The target is the bleomycin resistance protein from Bacillales: MKMIAAIPRFPVSLIQESILFYHKMGFEIVYSDSEYAILSMDKVEIHLFKWSETEGISKLVAQSCRIHVKKVEQFYEKYKDMNIIHPNGVLTRQNWGELDFTIIDLDNNAINFFQ

The starting design is a 94-residue minibinder: GARLVEVLPEEGIYFFEISKREGESEEEAKARYRDVAREFGIDPESVSVELVPLNPDTYLLVIYPKVDGEEGFQILRSSARQRAFLREARERRR

Predicted structure:
């Protein structure tokens, strides 16, 4: 038995708007339609799905993930210029040694980038 | 031809799919926004444009209002925040 990968799935209100957002972050669009998108950068894959009101008004629950990167400062400078850094998630050296920061997307999903 | 796939009319944001042409660069494909805008009654001098490759044969062409000193990215963020606010307000009325 072998696990291969973990793939975050983020709820979004409008697929087309979000694929522009993630494309500006550097993600490639591998697949998309009006209800779903598959994004890729290097070996990292993220899926987006359109949140449906027919499933209940409170069902859009923002999600988060962590992405392990090299050269985290270079990612930080790029995303800082886009003004998408979480206000409580600026680039910080943590007590346990990790250097990390957090971005939020259009629907409040969060990605913590760490090295 | 351009196919309108989504519009945010209050924000003035239009999302089109356009087919890639043989030998066409992304810069040349992006420049097609002027004809697309005119076709849909949008002044091409009043807008900004983004192009996103979707697959080997298609681009997403995004046309939105030109804003001074601000990237179109901020318009998307404001629109998404407004939609989230309206959704939250509707939930509280239940």

The site centers on a target helix carrying Q16, E17, L20, H23 and K24, with L14 and L106 in nearby loops. The binder meets it with its strands and second helix. Every structure and change in binding here comes from a computer model judging predicted interfaces, not from measurement. Each variant edits the current lead, the best binder design so far.

## Variant 1

Q: What does E91K, a charge reversal in the second helix, do?

A: Predicted binding stays about level, so the edit is not kept. E91 rests against target S58; lysine does too, and adds a hydrogen bond to its backbone. Binder L54 and R87 also gain contacts, without evident benefit.

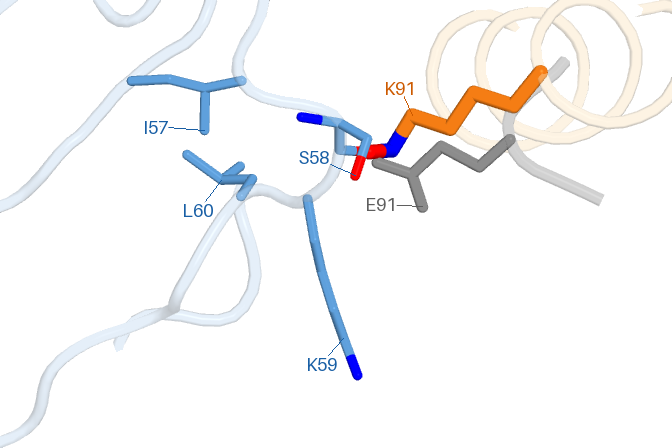
E91K near target I57, S58, K59 and L60, with the old side chain gray, the new one orange and target residues blue. Dashes in these pictures mark polar contacts in a single prediction; the description keeps to bonds found in a majority of the models.

## Variant 2

Q: How does L54F, in the third strand, fare?

A: It is expected to hurt, and L54 stays. Leucine only grazes target I19, I29 and S32, and with phenylalanine the model cannot place the binder reliably. The ring may be too bulky here.

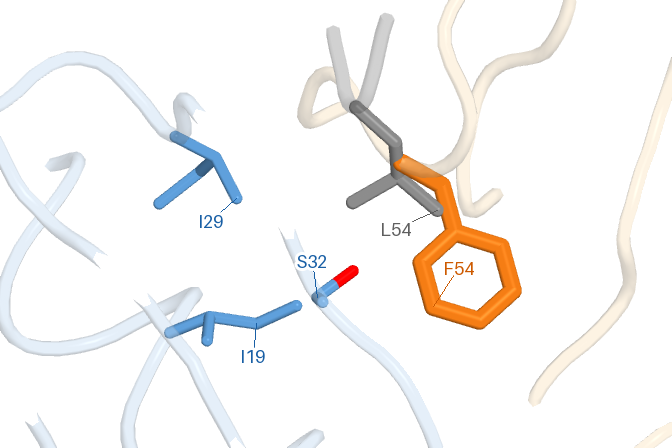
L54F overlaid on the earlier pose, beside target I19, I29 and S32.

## Variant 3

Q: What follows from R77Q in the second helix?

A: The variant is predicted to bind better and becomes the current lead. Arginine touches target I84 and L106 and hydrogen-bonds to the I104 backbone. Glutamine keeps the L106 contact and bonds to the backbone of target M82 instead, while binder V5 and L54 reach target Q16 and I29, respectively. Although some other packing is lost, the shorter, neutral side chain may let the binder sit more comfortably.

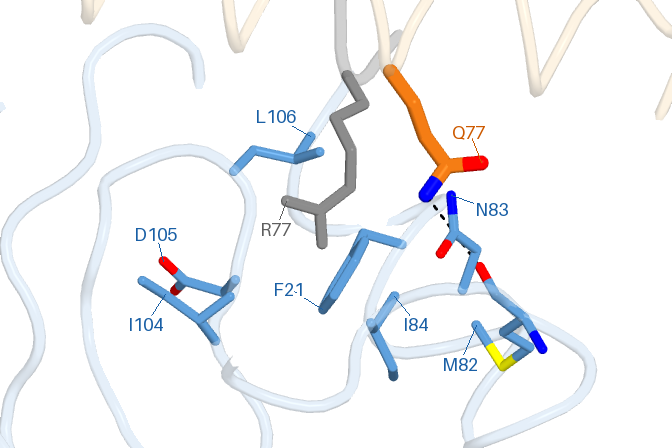
R77Q among target M82, N83, I84, I104 and L106.

## Variant 4

Q: What happens when strand edits E6Q, L51F and L60A join helix edit R81K?

A: Binding is far less likely, by the model, and all are discarded. In the current lead, E6 touches target L14, L51 brushes target H23, L60 meets target Q16, and R81 bonds to the target N83 backbone. The variant has no dependable pose, so the cause is unclear.

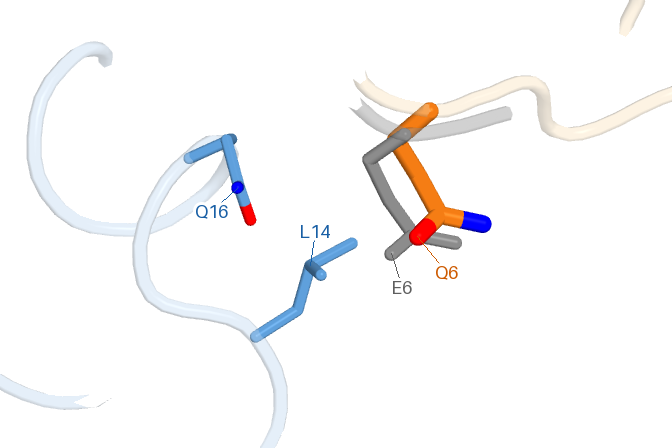
E6Q beside target L14 and Q16.

## Variant 5

Q: Does E71D, in a binder loop, matter?

A: It is expected to help and is carried forward. Neither acid contacts the target steadily. Elsewhere, binder E88 gains a hydrogen bond to target N108, and binder E91 nears the like-charged target E53. Direct contacts do not explain the gain.

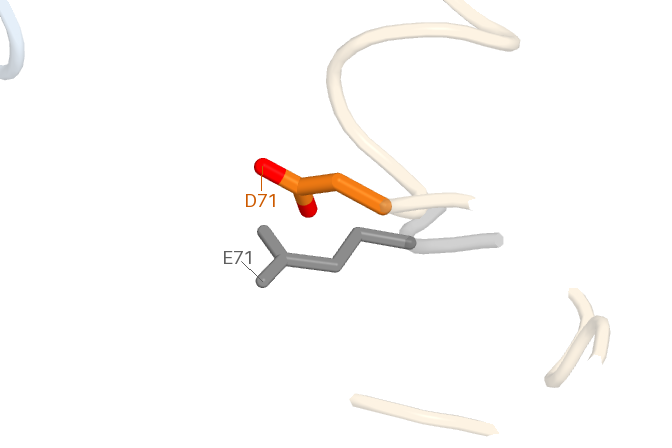
E71D, with no target residue near enough to draw.

## Variant 6

Q: How do E50L and N55A in the third strand combine with R83K and E91L in the second helix?

A: The set is predicted to bind far worse and is dropped. In the current lead, E50 and R83 form salt bridges with target K24 and E17, respectively; N55 has no steady contact, and E91 lies near target E53. No reliable pose emerges for the variant. Disturbed salt bridges are a plausible cause, though no edit is isolated.

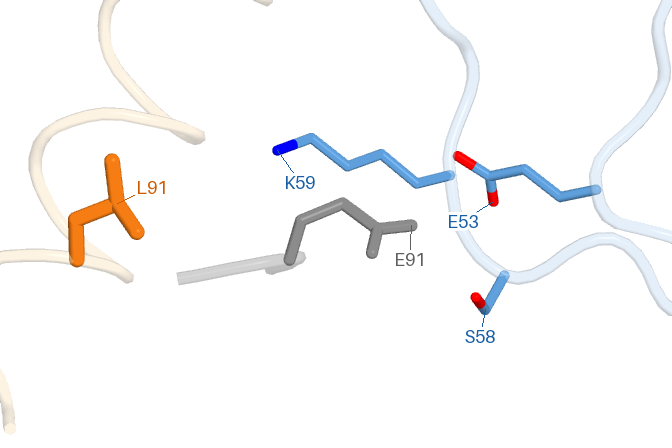
E91L overlaid on the earlier pose, near target E53, S58 and K59.

## Variant 7

Q: What is the effect of V7S in the first strand, P56K and D68E in loops, and A84R in the second helix?

A: Together they make binding more likely, by the model, and all enter the current lead. Binder positions 7, 56 and 68 lack steady contacts before and after. A84 scarcely reaches target L106 and N108, whereas the longer arginine bonds to the L106 backbone and lies against N108. Binder Q77 also gains a bond to the target N83 backbone, while binder E88 loses its bond to N108. Arginine's reach may contribute, but the credit belongs to the group.

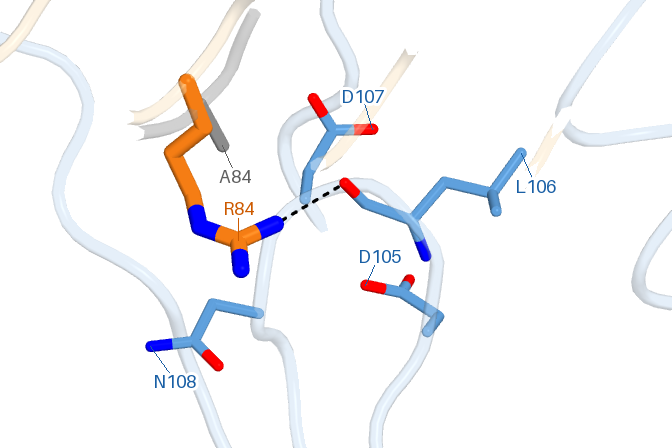
A84R beside target D105, L106, D107 and N108.

## Variant 8

Q: What about strand edits E50K and L54F with helix edits R87I and E91Q?

A: They are expected to hurt greatly, and none is kept. Beforehand, E50 pairs with target K24, L54 touches target I19 and I29, R87 meets target W51 and L60, and E91 meets target K59. Afterward, the binder's placement is uncertain. Lysine facing K24 could be repelled, but the other edits may share the blame.

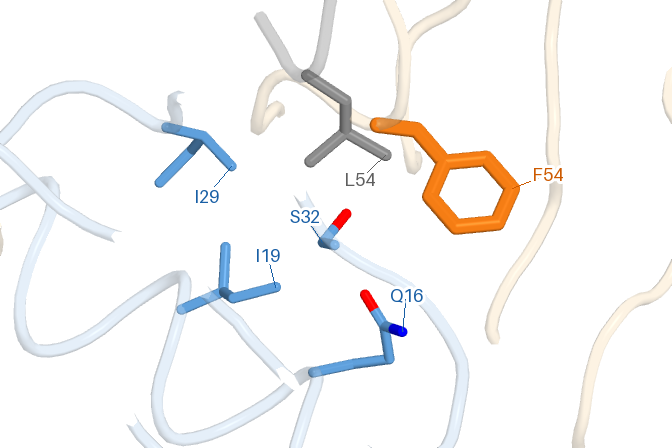
L54F overlaid on the earlier pose, near target Q16, I19, I29 and S32.

## Variant 9

Q: How does E6Q, in the first strand, fare alone?

A: The model sees little difference in binding, so E6 stays. Glutamine still touches target L14 and Q16 but loses glutamate's hydrogen bonds to the backbone of target I15, Q16 and E17. Those bonds apparently add little.

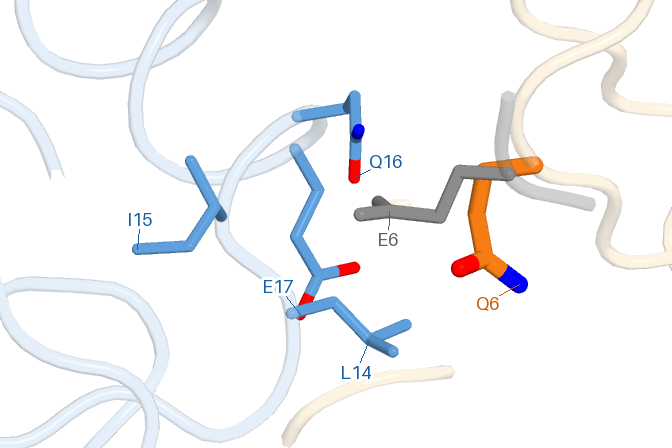
E6Q beside target L14, I15, Q16 and E17.

## Variant 10

Q: What does Q77R, restoring the original helix residue, do?

A: Predicted binding is worse, and Q77 remains. Both residues bond to the target N83 backbone and touch target L106, so contacts do not explain the difference. The preference for glutamine matches variant 3.

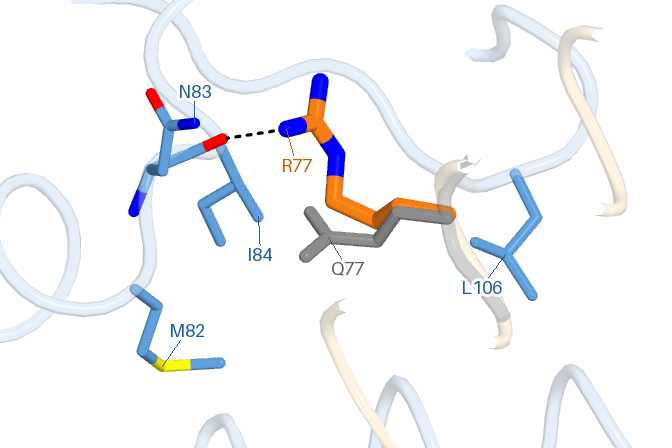
Q77R near target M82, N83, I84 and L106.

## Variant 11

Q: What comes of V62N in the fourth strand?

A: This variant is less likely to bind, by the model, and is set aside. Asparagine touches target L20 as valine does, but a polar amide probably suits that leucine poorly. Binder E50 also loses its L20 contact and its salt bridge with target K24.

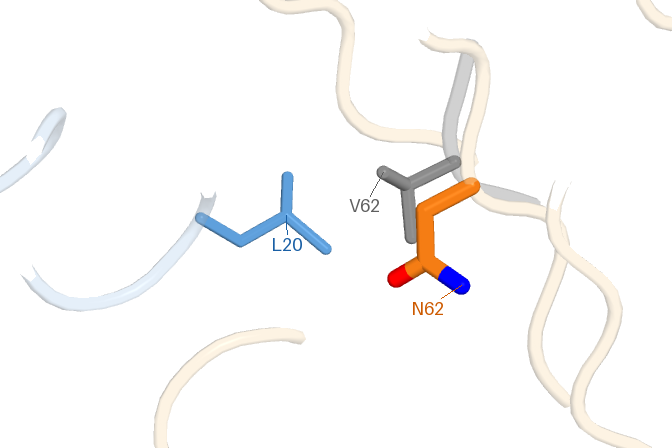
V62N beside target L20.

## Variant 12

Q: Does L8I, in the first strand, change anything?

A: It is expected neither to help nor to hurt appreciably, and L8 stays. Both side chains lie against target L14, which seems to accept either hydrophobic shape.

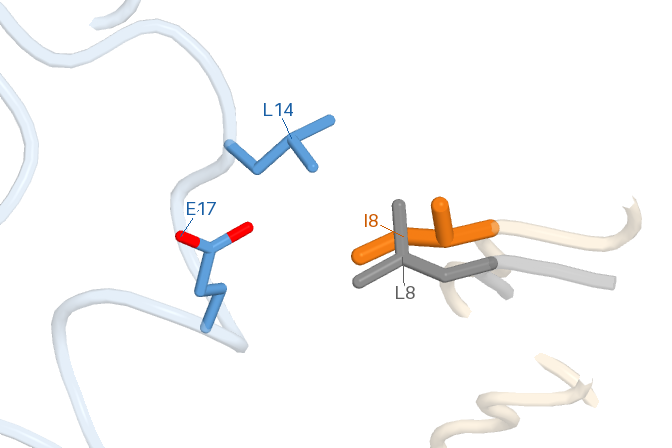
L8I near target L14 and E17.

## Variant 13

Q: How does E6I, in the same strand, compare?

A: It is predicted to bind about as well and is not adopted. Isoleucine retains contact with target L14 but gives up target Q16 and the backbone hydrogen bonds. As with E6Q, those bonds look dispensable.

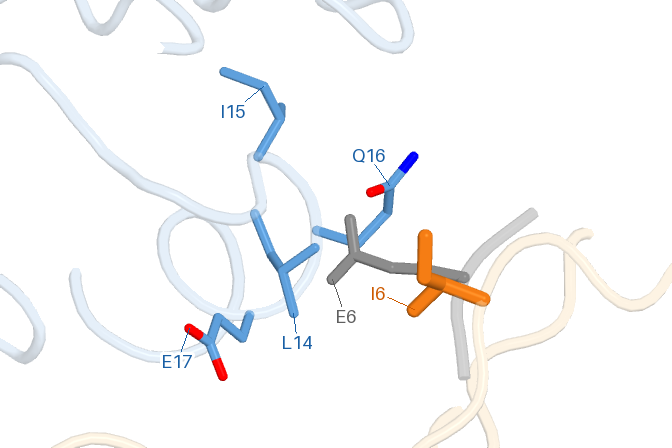
E6I beside target L14, I15, Q16 and E17.

## Variant 14

Q: What happens with R87Y in the second helix?

A: The edit is expected to hurt, so R87 stays. Arginine lies against target W51 and L60; tyrosine keeps W51 but trades L60 for target E53. Binder R84 switches its backbone bond from target L106 to D107, and binder V5 and E91 lose packing contacts. A rigid ring may fit less well than a flexible chain.

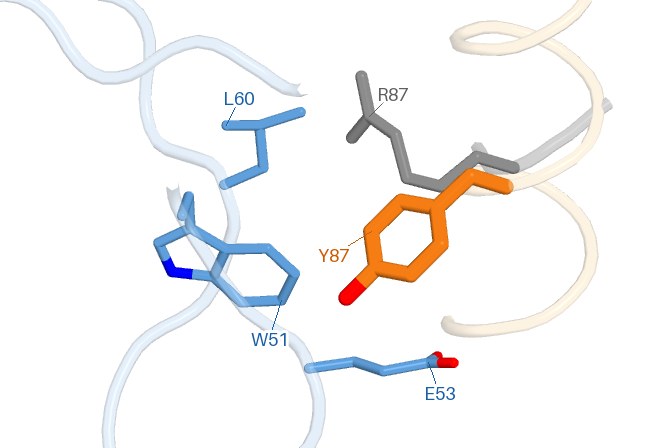
R87Y among target W51, E53 and L60.

## Variant 15

Q: How do strand edits F15L and V52A fare with helix edits L76A and R84K?

A: By the model, binding becomes far less likely, and the current lead stands. There, F15 covers target Q16 and E17, V52 meets target L20, H23 and I29, L76 touches target E17 and L106, and R84 bonds to the L106 backbone. The variant cannot be placed with confidence. Every edit shrinks a side chain, so the combined loss of packing may be responsible.

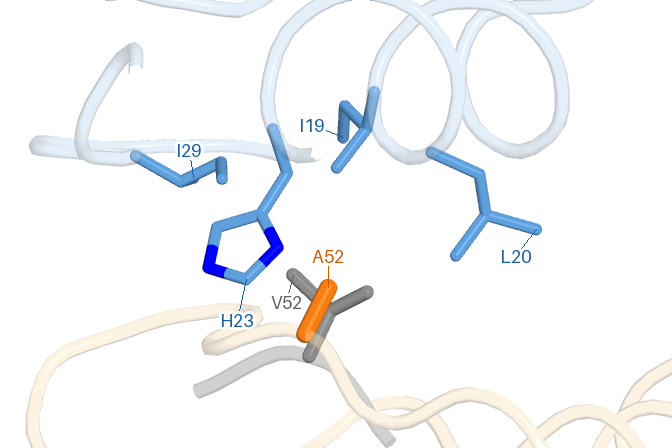
V52A near target I19, L20, H23 and I29.

## Variant 16

Q: What does F40Y do in the first helix?

A: Predicted binding is essentially unchanged, and F40 stays. Neither ring contacts the target steadily, so the added hydroxyl presumably has little to offer.

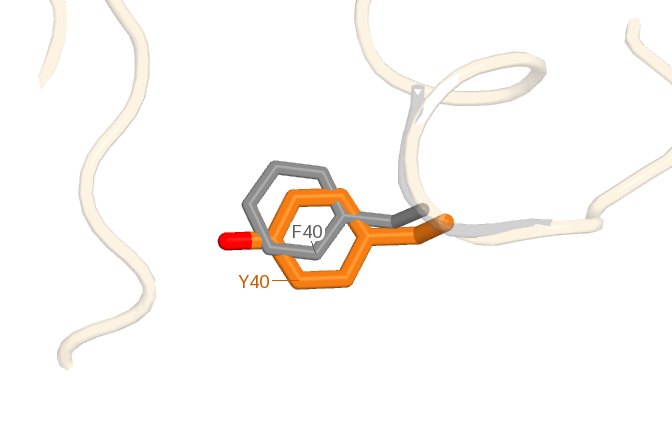
F40Y, with no target residue near enough to draw.

## Variant 17

Q: What is the result of L76H in the second helix?

A: The variant is predicted to bind far worse and is discarded. Leucine touches target E17 and L106; histidine hydrogen-bonds to E17 but leaves L106. The binder shifts, and its Q77 and R84 lose their bonds to the target backbone. A new polar bond seems a poor exchange for hydrophobic packing here.

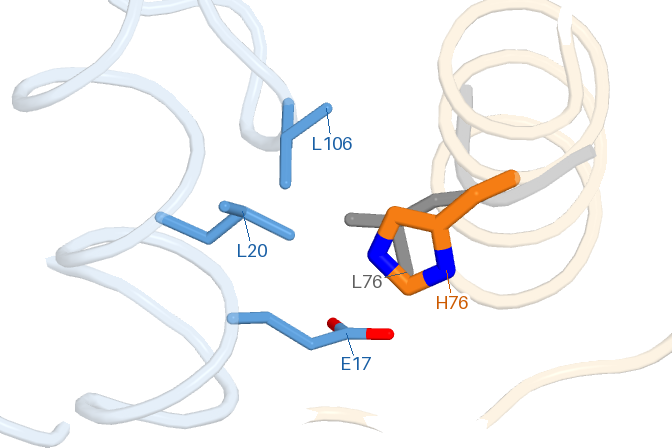
L76H among target E17, L20 and L106.

## Variant 18

Q: How does E50R, in the third strand, fare?

A: It is expected to hurt badly, and E50 stays. Arginine still touches target L20, but the salt bridge with target K24 gives way to neighboring positive charges. The pose moves, with binder F73 losing target F21 and M82 while other contacts form. Repulsion is a likely cause.

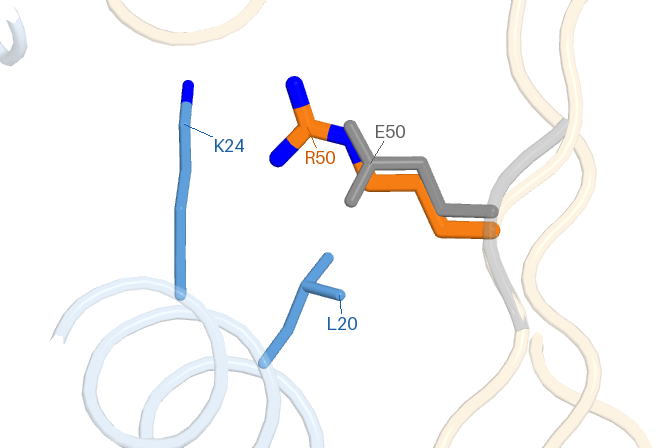
E50R beside target L20 and K24.

## What the target wants

The best design is variant 7, predicted to bind far better than the start: GARLVESLPEEGIYFFEISKREGESEEEAKARYRDVAREFGIDPESVSVELVPLNKDTYLLVIYPKVEGEDGFQILQSSARQRRFLREARERRR

It carries V7S, P56K, D68E, E71D, R77Q and A84R.

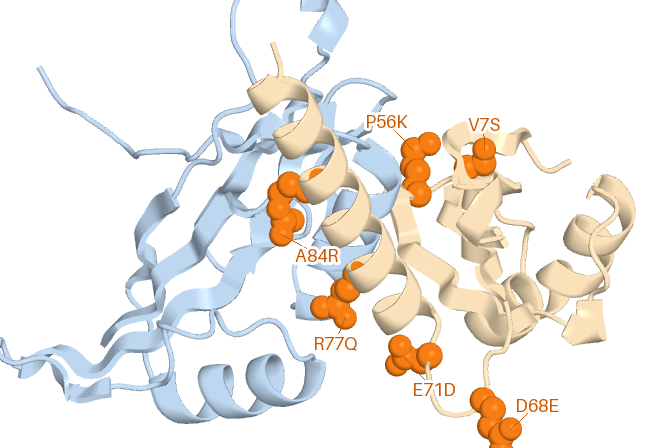
The final complex, with the target pale blue, the binder pale orange and side chains changed from the start as orange spheres.

The predictions favor hydrophobic binder residues over the target's leucines: V52 and V62 at target L20, and L76 at target L106. They also favor an acid at binder position 50 facing target K24, glutamine over arginine at 77, and arginine over tyrosine at 87. Binder R83 pairs with target E17 and binder R84 reaches the target L106 backbone, although these two, like V52, are only edited in groups.

Binder positions 6, 8, 40 and 91 tolerate the single edits tried. The predictions argue against a positive charge at 50, polar replacements at 62 or 76, phenylalanine at 54, and shrinking several interface side chains at once.